Substitutions in a minibinder designed against a DUF4262 domain-containing protein

The target was a DUF4262 domain-containing protein from Burkholderiales, and the sequence used may represent a single domain of it.

Target sequence: MARKIGEDISDQKVIDNVSEYGWHCTGIPPEGDLPGFAFTIGLFHSYDHPEFIIFGLPWEVAHEVLHLTVQGLKGGSIRDLSLPTDELLEGYPCVFVQVPETEYHEHVGYCRCYYEGNSFPLYQIVWPSNNGIYPWNADASEAFRSAQPVLGQSGKGV

Starting binder, 87 residues: SAEERQQALEILASGFLPLGFAKYVNAIKKVLGVESPEDIREVLEEVREILLNNPNLSEKQKERVRKKHARFLKKLEAGEESDDDDN

In silico complex, binder last:
């Protein structure tokens, strides 16, 4: 079943934020058993960087992680998305997973609207449990896996 | 359930170091559905313990956890709604 996209975000607000600040952050609250998530719009347009999506964190945390990702890309401390990074969530090394275009319509409709299609790269930020367990690991609980549906090929950076 | 609460605490722990007081308390309230300062204090203590047991945090990082936890408790006792961004 398709996740509802938040109707509180206007296309004009996205356009204005990308024009003024270089990017926009959209949050989708959890609904029933479906996890909440947040994603960027405008990083590809403004900086020639991929867009990012992250699941399973409260809005305040997800927004801060995405902001730190943008700062890391612009400052050069995040250069190779095949490498884990500890600078987004200290103690929780995050991994980047490329998202296939087949997943875009379910999750990033506002990105598709802004770019008038799927011609933008997208990566998921995947965070581990407190003990370093990622959703694709055999020890991951069902609840932890369900909080972070991994949209692309797992194990790339691990 | 107790299992669901523990999972929520572990999710909240990941956001403790990057967030200021007001944003973190909002996250606690949304995730756990608690409102009282006593319930929030209990959550802050549980988050502190989770982070102090995280093997990927250095001793310097764990000391920052302890200091930030103490600062948040003082803000909670005072009824403040400010966050760390106000330096």
């Amino acid at each position: 079943m398709a996740r509802k996209i938040g109707e509180d975000i206007s296309d004009q607000k996205v356009i204005d934020n990308v024009s003024e600040y270089g990017w926009h952050c959209t949050g989708i609250p959890p609904e029933g058993d479906l996890p909440g998530f947040a994603f960027t719009i405008g990083l590809f347009h403004s900086y020639d960087h991929p867009e990012f999506i992250i699941f399973g964190l409260p809005w305040e945390v997800a927004h801060e992680v995405l902001h730190l990702t943008v700062q890391g890309l612009k400052g050069g401390s995040i250069r190779d998305l095949s490498l884990p990074t500890d600078e987004l969530l200290e103690g929780y090394p995050c991994v980047f997973v490329q998202v296939p275009e087949t997943e875009y319509h379910e999750h990033v409709g506002y990105c598709r609207c802004y770019y008038e299609g799927n011609s933008f790269p997208l990566y998921q930020i995947v965070w581990p449990s407190n003990n370093g367990i990622y959703p694709w690991n055999a020890d991951a609980s069902e609840a932890f896996r369900s909080a972070q549906p991994v949209l692309g090929q797992s194990g790339k950076g691990v | 359930s107790a299992e669901e609460r523990q999972q929520a605490l572990e999710i909240l722990a990941s956001g403790f170091l990057p967030l200021g007081f007001a944003k973190y308390v909002n996250a606690i309230k949304k995730v756990l559905g608690v409102e009282s300062p006593e319930d929030i204090r209990e959550v802050l203590e549980e988050v502190r313990e989770i982070l102090l047991n995280n093997p990927n945090l250095s001793e310097k990082q764990k000391e920052r956890v302890r200091k930030k936890h103490a600062r948040f408790l003082k803000k909670l006792e005072a009824g403040e709604e400010s966050d760390d961004d106000d330096n």

The site on the target comprised the helical residues E60, V61, E64 and A143 and the loop residues G56 to P58, L89 to P93, W127 and N130 to G132. All structures and outcomes were computed rather than measured. Each mutant was built on and compared with the incumbent, the best design up to that point, which was initially the starting binder. Mutations always refer to the binder.

The L17I mutant was predicted to bind no differently from the incumbent and was not adopted. In helix 1, isoleucine rested against target E90 just as leucine had, suggesting that this contact tolerated a shift in branching.

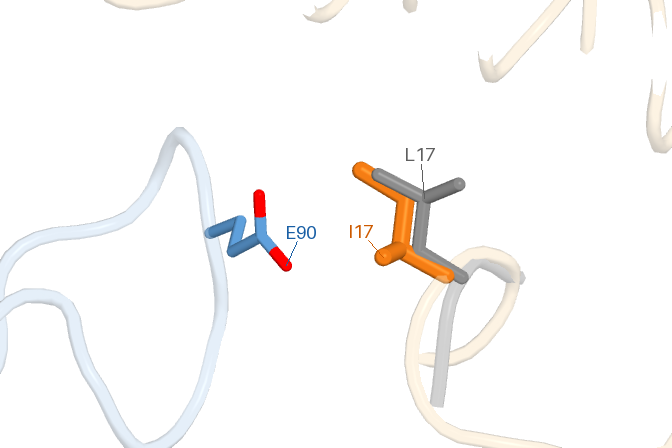
L17I beside target E90, with the old side chain in gray, the new one in orange and target residues in blue. Each close-up shows one of several predicted models, with close polar atoms joined by dashes; the text follows the consensus of the predictions, so the two can differ.

Against the target, Q61Y performed far worse than the incumbent in the prediction and was discarded. The glutamine, in helix 4, had hydrogen-bonded to target E90. Tyrosine bonded to target D86 instead and lay against E90 and G91. Meanwhile, binder I50 lost its packing and backbone hydrogen bond with target N130, and binder N54 lost its bond to the target G91 backbone. The bulky ring may have displaced this neighboring polar network.

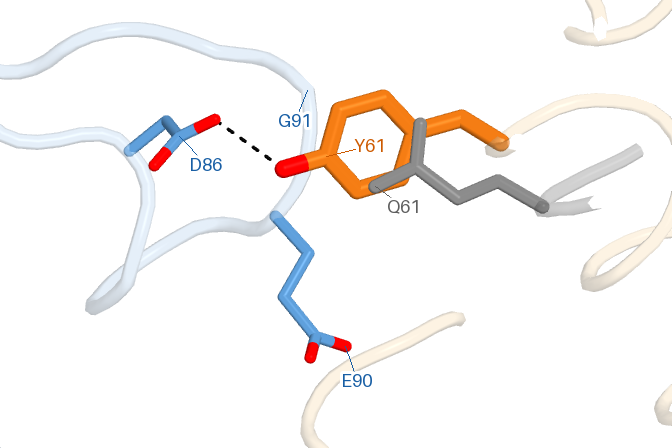
Q61Y with target D86, E90 and G91.

In the N26S mutant, predicted recognition of the target matched that of the incumbent, which was retained. The asparagine in helix 2 had only grazed target E60, whereas serine formed a hydrogen bond with it. That bond may have added little because binder K30 already paired with the same carboxylate.

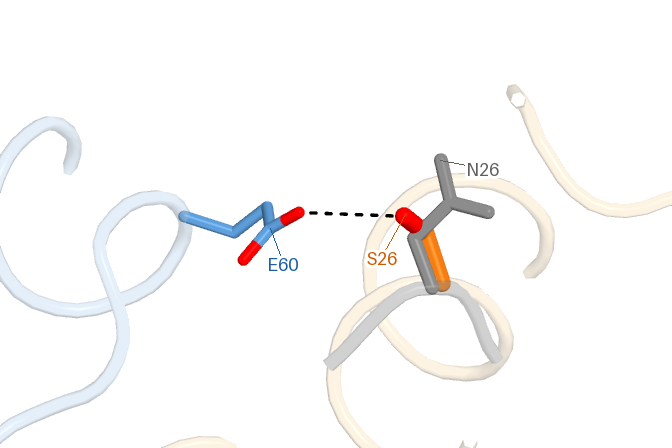
N26S with target E60.

S14W was predicted to be a far poorer binder than the incumbent and was rejected. The small serine in helix 1 had sat against target Y92. With tryptophan, the complex could not be modelled with confidence, so no new contacts could be assigned. A plausible inference was that the indole was too large for the space.

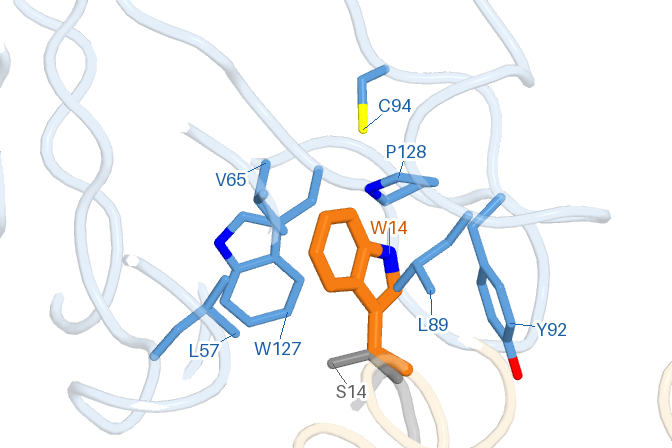
S14W with target L57, V65, L89, Y92, C94, W127 and P128.

The computed effect of I11W on binding was a reduction, and the incumbent stood. This helix 1 isoleucine had packed against target L57, P58 and W127. Tryptophan kept W127 but exchanged the other two for target F144 and A147. The compact aliphatic side chain apparently fitted this nonpolar patch better than a ring reaching beyond it.

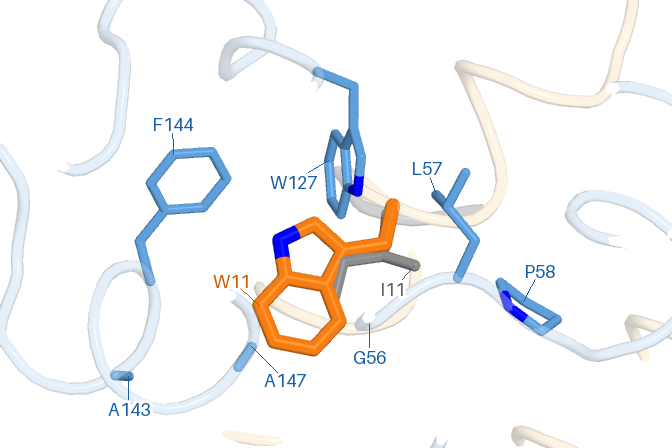
I11W with target G56, L57, P58, W127, A143, F144 and A147.

Incorporating E10V was predicted to reduce affinity sharply, and it was not kept. The glutamate in helix 1 had made only marginal contact with target Y92. Valine packed against target N130, while the hydrogen bond from the binder I50 backbone to N130 disappeared. A nonpolar group beside that amide may have disturbed its pairing, although valine also suits helices less well than glutamate.

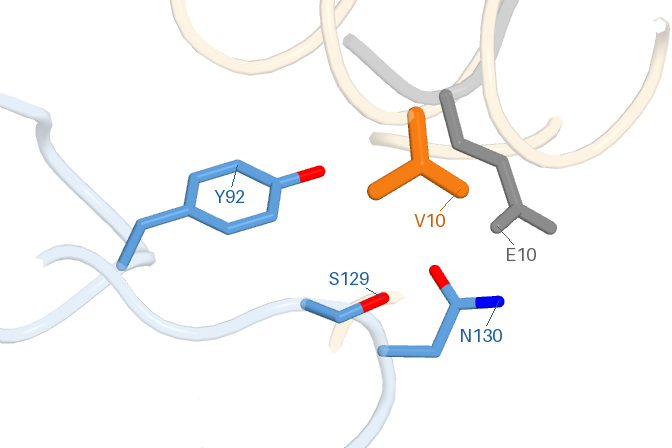
E10V with target Y92, S129 and N130.

For P18Q, the modelled interface bound about as well as the incumbent's, so proline remained. In helix 1, proline had brushed target E64 and L89. Glutamine packed against L89 and hydrogen-bonded to the backbone of target L88, but these additions brought no evident gain.

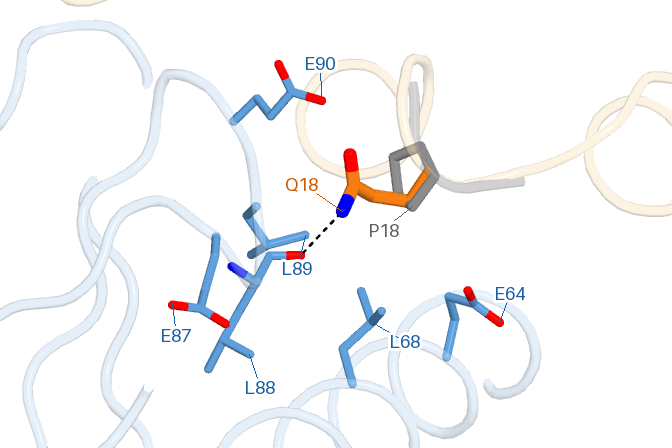
P18Q with target E64, L68 and E87 to E90.

The L17W mutant performed far worse than the incumbent in the prediction and was set aside. Tryptophan still lay against target E90, as leucine had. Binder P18 gained packing with target E64 and binder Q61 with E90, while binder I11 lost target L57. Given the tolerance of isoleucine, the larger ring probably shifted how helix 1 sat on the target.

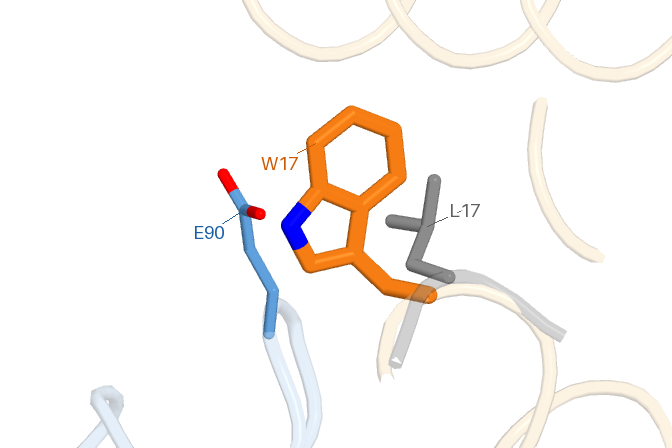
L17W with target E90.

With N54Q, predicted recognition was poorer than in the incumbent, and asparagine was retained. From the loop after helix 3, it had hydrogen-bonded to both the target G91 backbone and target N130. Glutamine kept the G91 bond but left N130 and packed against target Y92. The bond from the binder I50 backbone to N130 was also lost, as was the contact of binder L57 with target E90. One extra methylene apparently spoiled the geometry needed to bridge the two target loops.

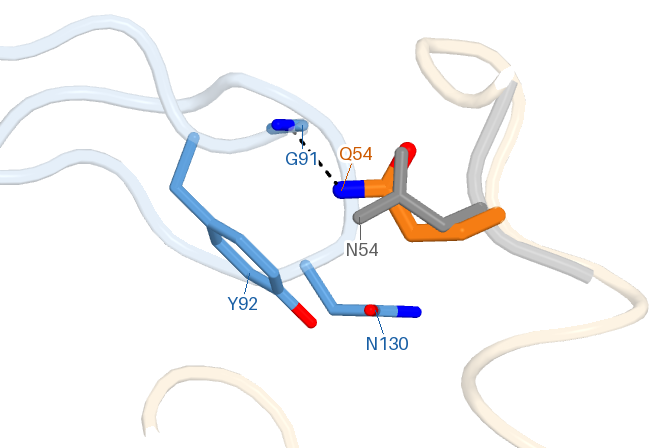
N54Q with target G91, Y92 and N130.

P55Q was predicted to be on par with the incumbent and was not carried forward. This loop proline had only skimmed target N130 and N131, and glutamine made no persistent contact, consistent with a peripheral position.

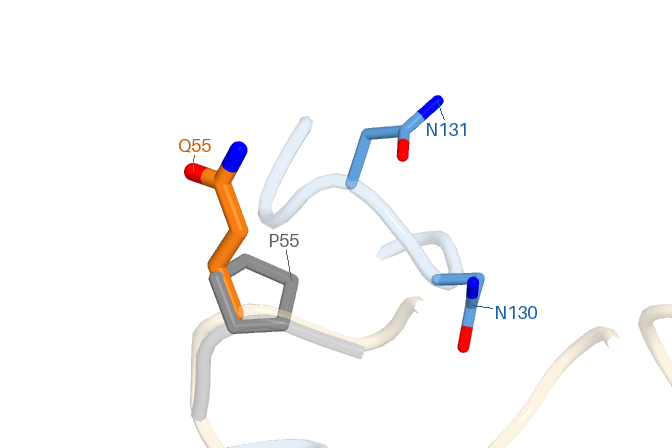
P55Q with target N130 and N131.

The computed effect of P18A on binding was an improvement, and this mutant became the incumbent. Proline had lightly touched target E64 and L89, and alanine retained only the faint contact with E64. The contacts therefore did not explain the gain. Alanine may have suited the local helical backbone better than either proline or glutamine.

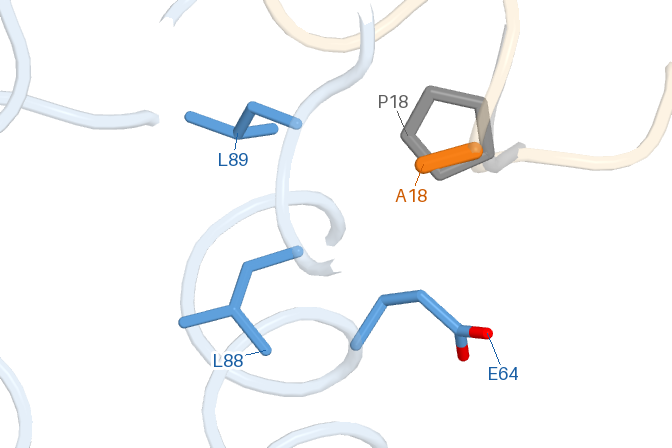
P18A with target E64, L88 and L89.

Incorporating L17M into the new incumbent was not predicted to alter affinity, and leucine stayed. Methionine preserved the packing against target E90. Alongside the isoleucine and tryptophan results, this suggested that moderate size mattered more here than exact shape.

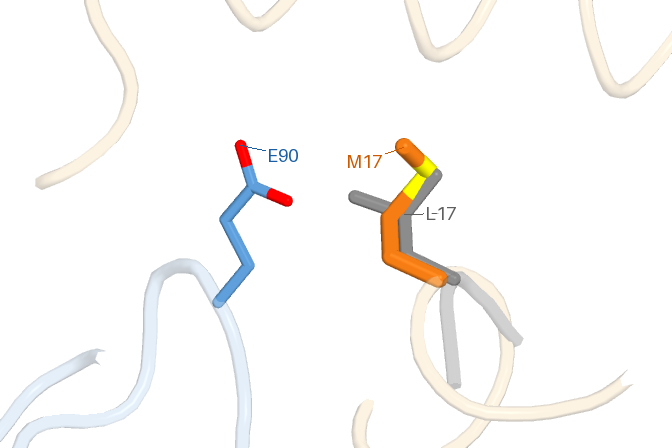
L17M with target E90.

The L57M mutant was modelled as binding no differently from the incumbent and was not adopted. In the loop preceding helix 4, binder L57 had packed against target E90 and G91. Methionine touched only G91, so the E90 contact seemed dispensable for this side chain.

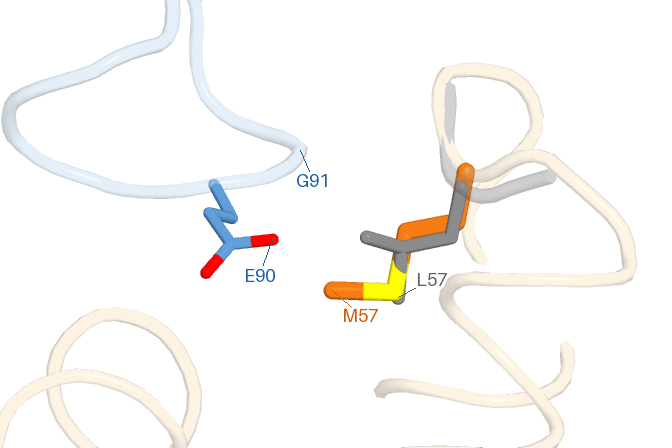
L57M with target E90 and G91.

Against the target, A18R was predicted to perform worse than the incumbent, and alanine was kept. Where alanine had scarcely reached target E64, arginine packed against target L68 and E90, formed a salt bridge with E90, and hydrogen-bonded to the backbones of target E87 and L88. However, binder L19 lost target V61 and binder K23 lost target E60. The long side chain may have made its contacts at the expense of the fit along the target helix.

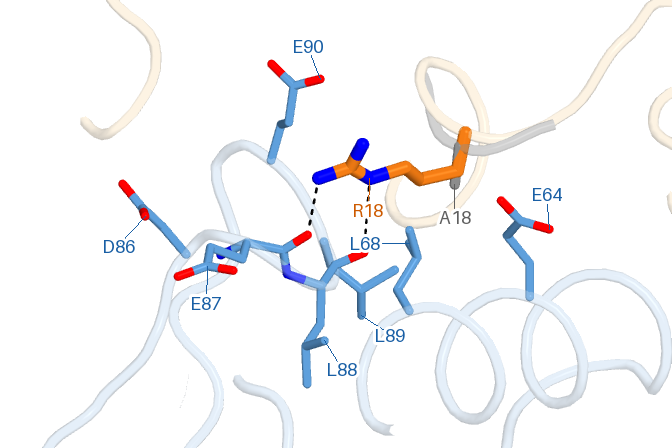
A18R with target E64, L68 and D86 to E90.

In the S14P mutant, predicted recognition improved over the incumbent, which it replaced. Serine had packed only against target Y92, whereas proline nestled among target L57, L89, Y92 and W127. Binder N54 also gained packing with target G91, although binder I11 lost target L57 and binder K23 lost target E60. Proline often strains a helix, but its compact nonpolar ring apparently filled a hydrophobic pocket that serine underfilled and tryptophan could not fit.

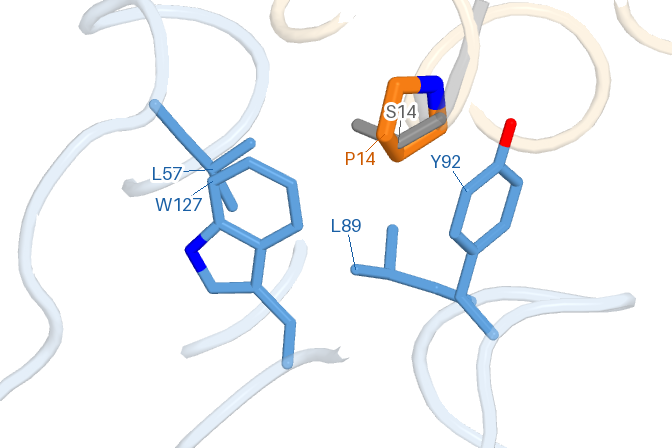
S14P with target L57, L89, Y92 and W127.

L19K was predicted to be a far poorer binder than the incumbent and was discarded. In the loop after helix 1, leucine had covered target E60, V61 and E64. Lysine kept E60 and formed a salt bridge with E64, but lost V61. Binder A27 moved from target E60 to P58, and binder N54 lost its packing with target G91. New contacts arose between binder Q7 and target A143, and between binder E10 and the target N130 backbone. Despite the flanking acids, this spot apparently depended more on nonpolar cover of V61 than on charge pairing.

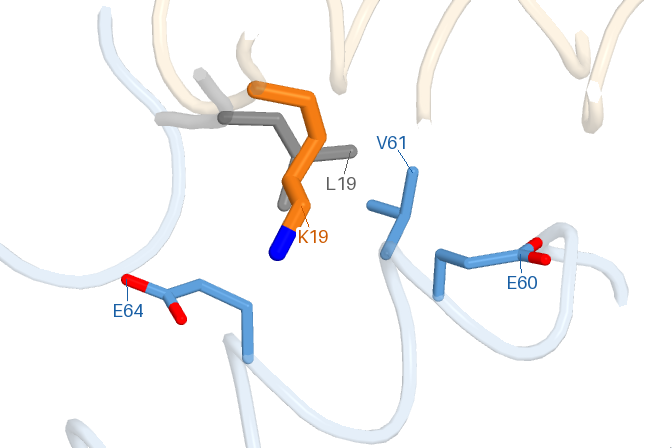
L19K with target E60, V61 and E64.

The computed effect of Q7E was neutral, leaving the incumbent unchanged. Both side chains, early in helix 1, made only glancing contact with target A143, so the added charge probably lay too far toward the edge to matter.

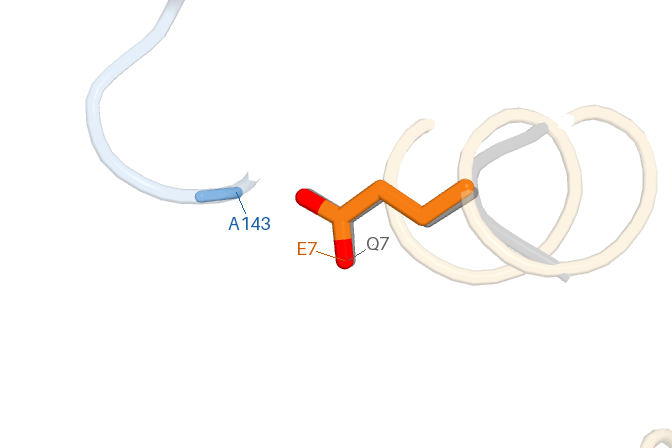
Q7E with target A143.

The best design overall was S14P+P18A, which was predicted to bind far better than the starting binder and had a confidently modelled interface.

Final binder: SAEERQQALEILAPGFLALGFAKYVNAIKKVLGVESPEDIREVLEEVREILLNNPNLSEKQKERVRKKHARFLKKLEAGEESDDDDN

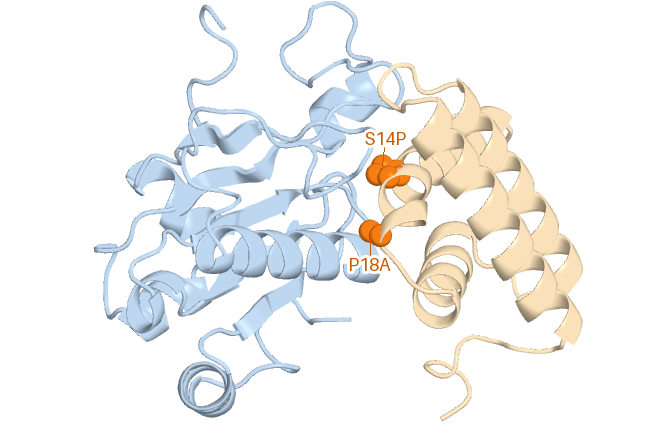
The final complex, with the target in pale blue, the binder in pale orange and the side chains that differ from the start as orange spheres.

The predictions favored compact nonpolar side chains at the hydrophobic part of the site: binder P14 among target L57, L89, Y92 and W127, binder I11 against target P58, and binder L19 over target V61. They preferred alanine at binder position 18 and a medium-sized nonpolar residue at 17. They also favored preserving the polar network in which binder N54 bridged target G91 and N130, the binder I50 backbone bonded to N130, and binder Q61 bonded to target E90. Binder K30 and R64 formed salt bridges with target E60 and E90, respectively, and binder V31 and L51 packed against target P58 and Y92, but none of these binder positions was varied.

The predictions disfavored large aromatics at binder positions 11, 14, 17 and 61, valine at 10 and a longer amide at 54. They also disfavored arginine at 18 and lysine at 19, whose new salt bridges came with the loss of existing packing. Binder positions 7, 26, 55 and 57 tolerated the one substitution tried at each.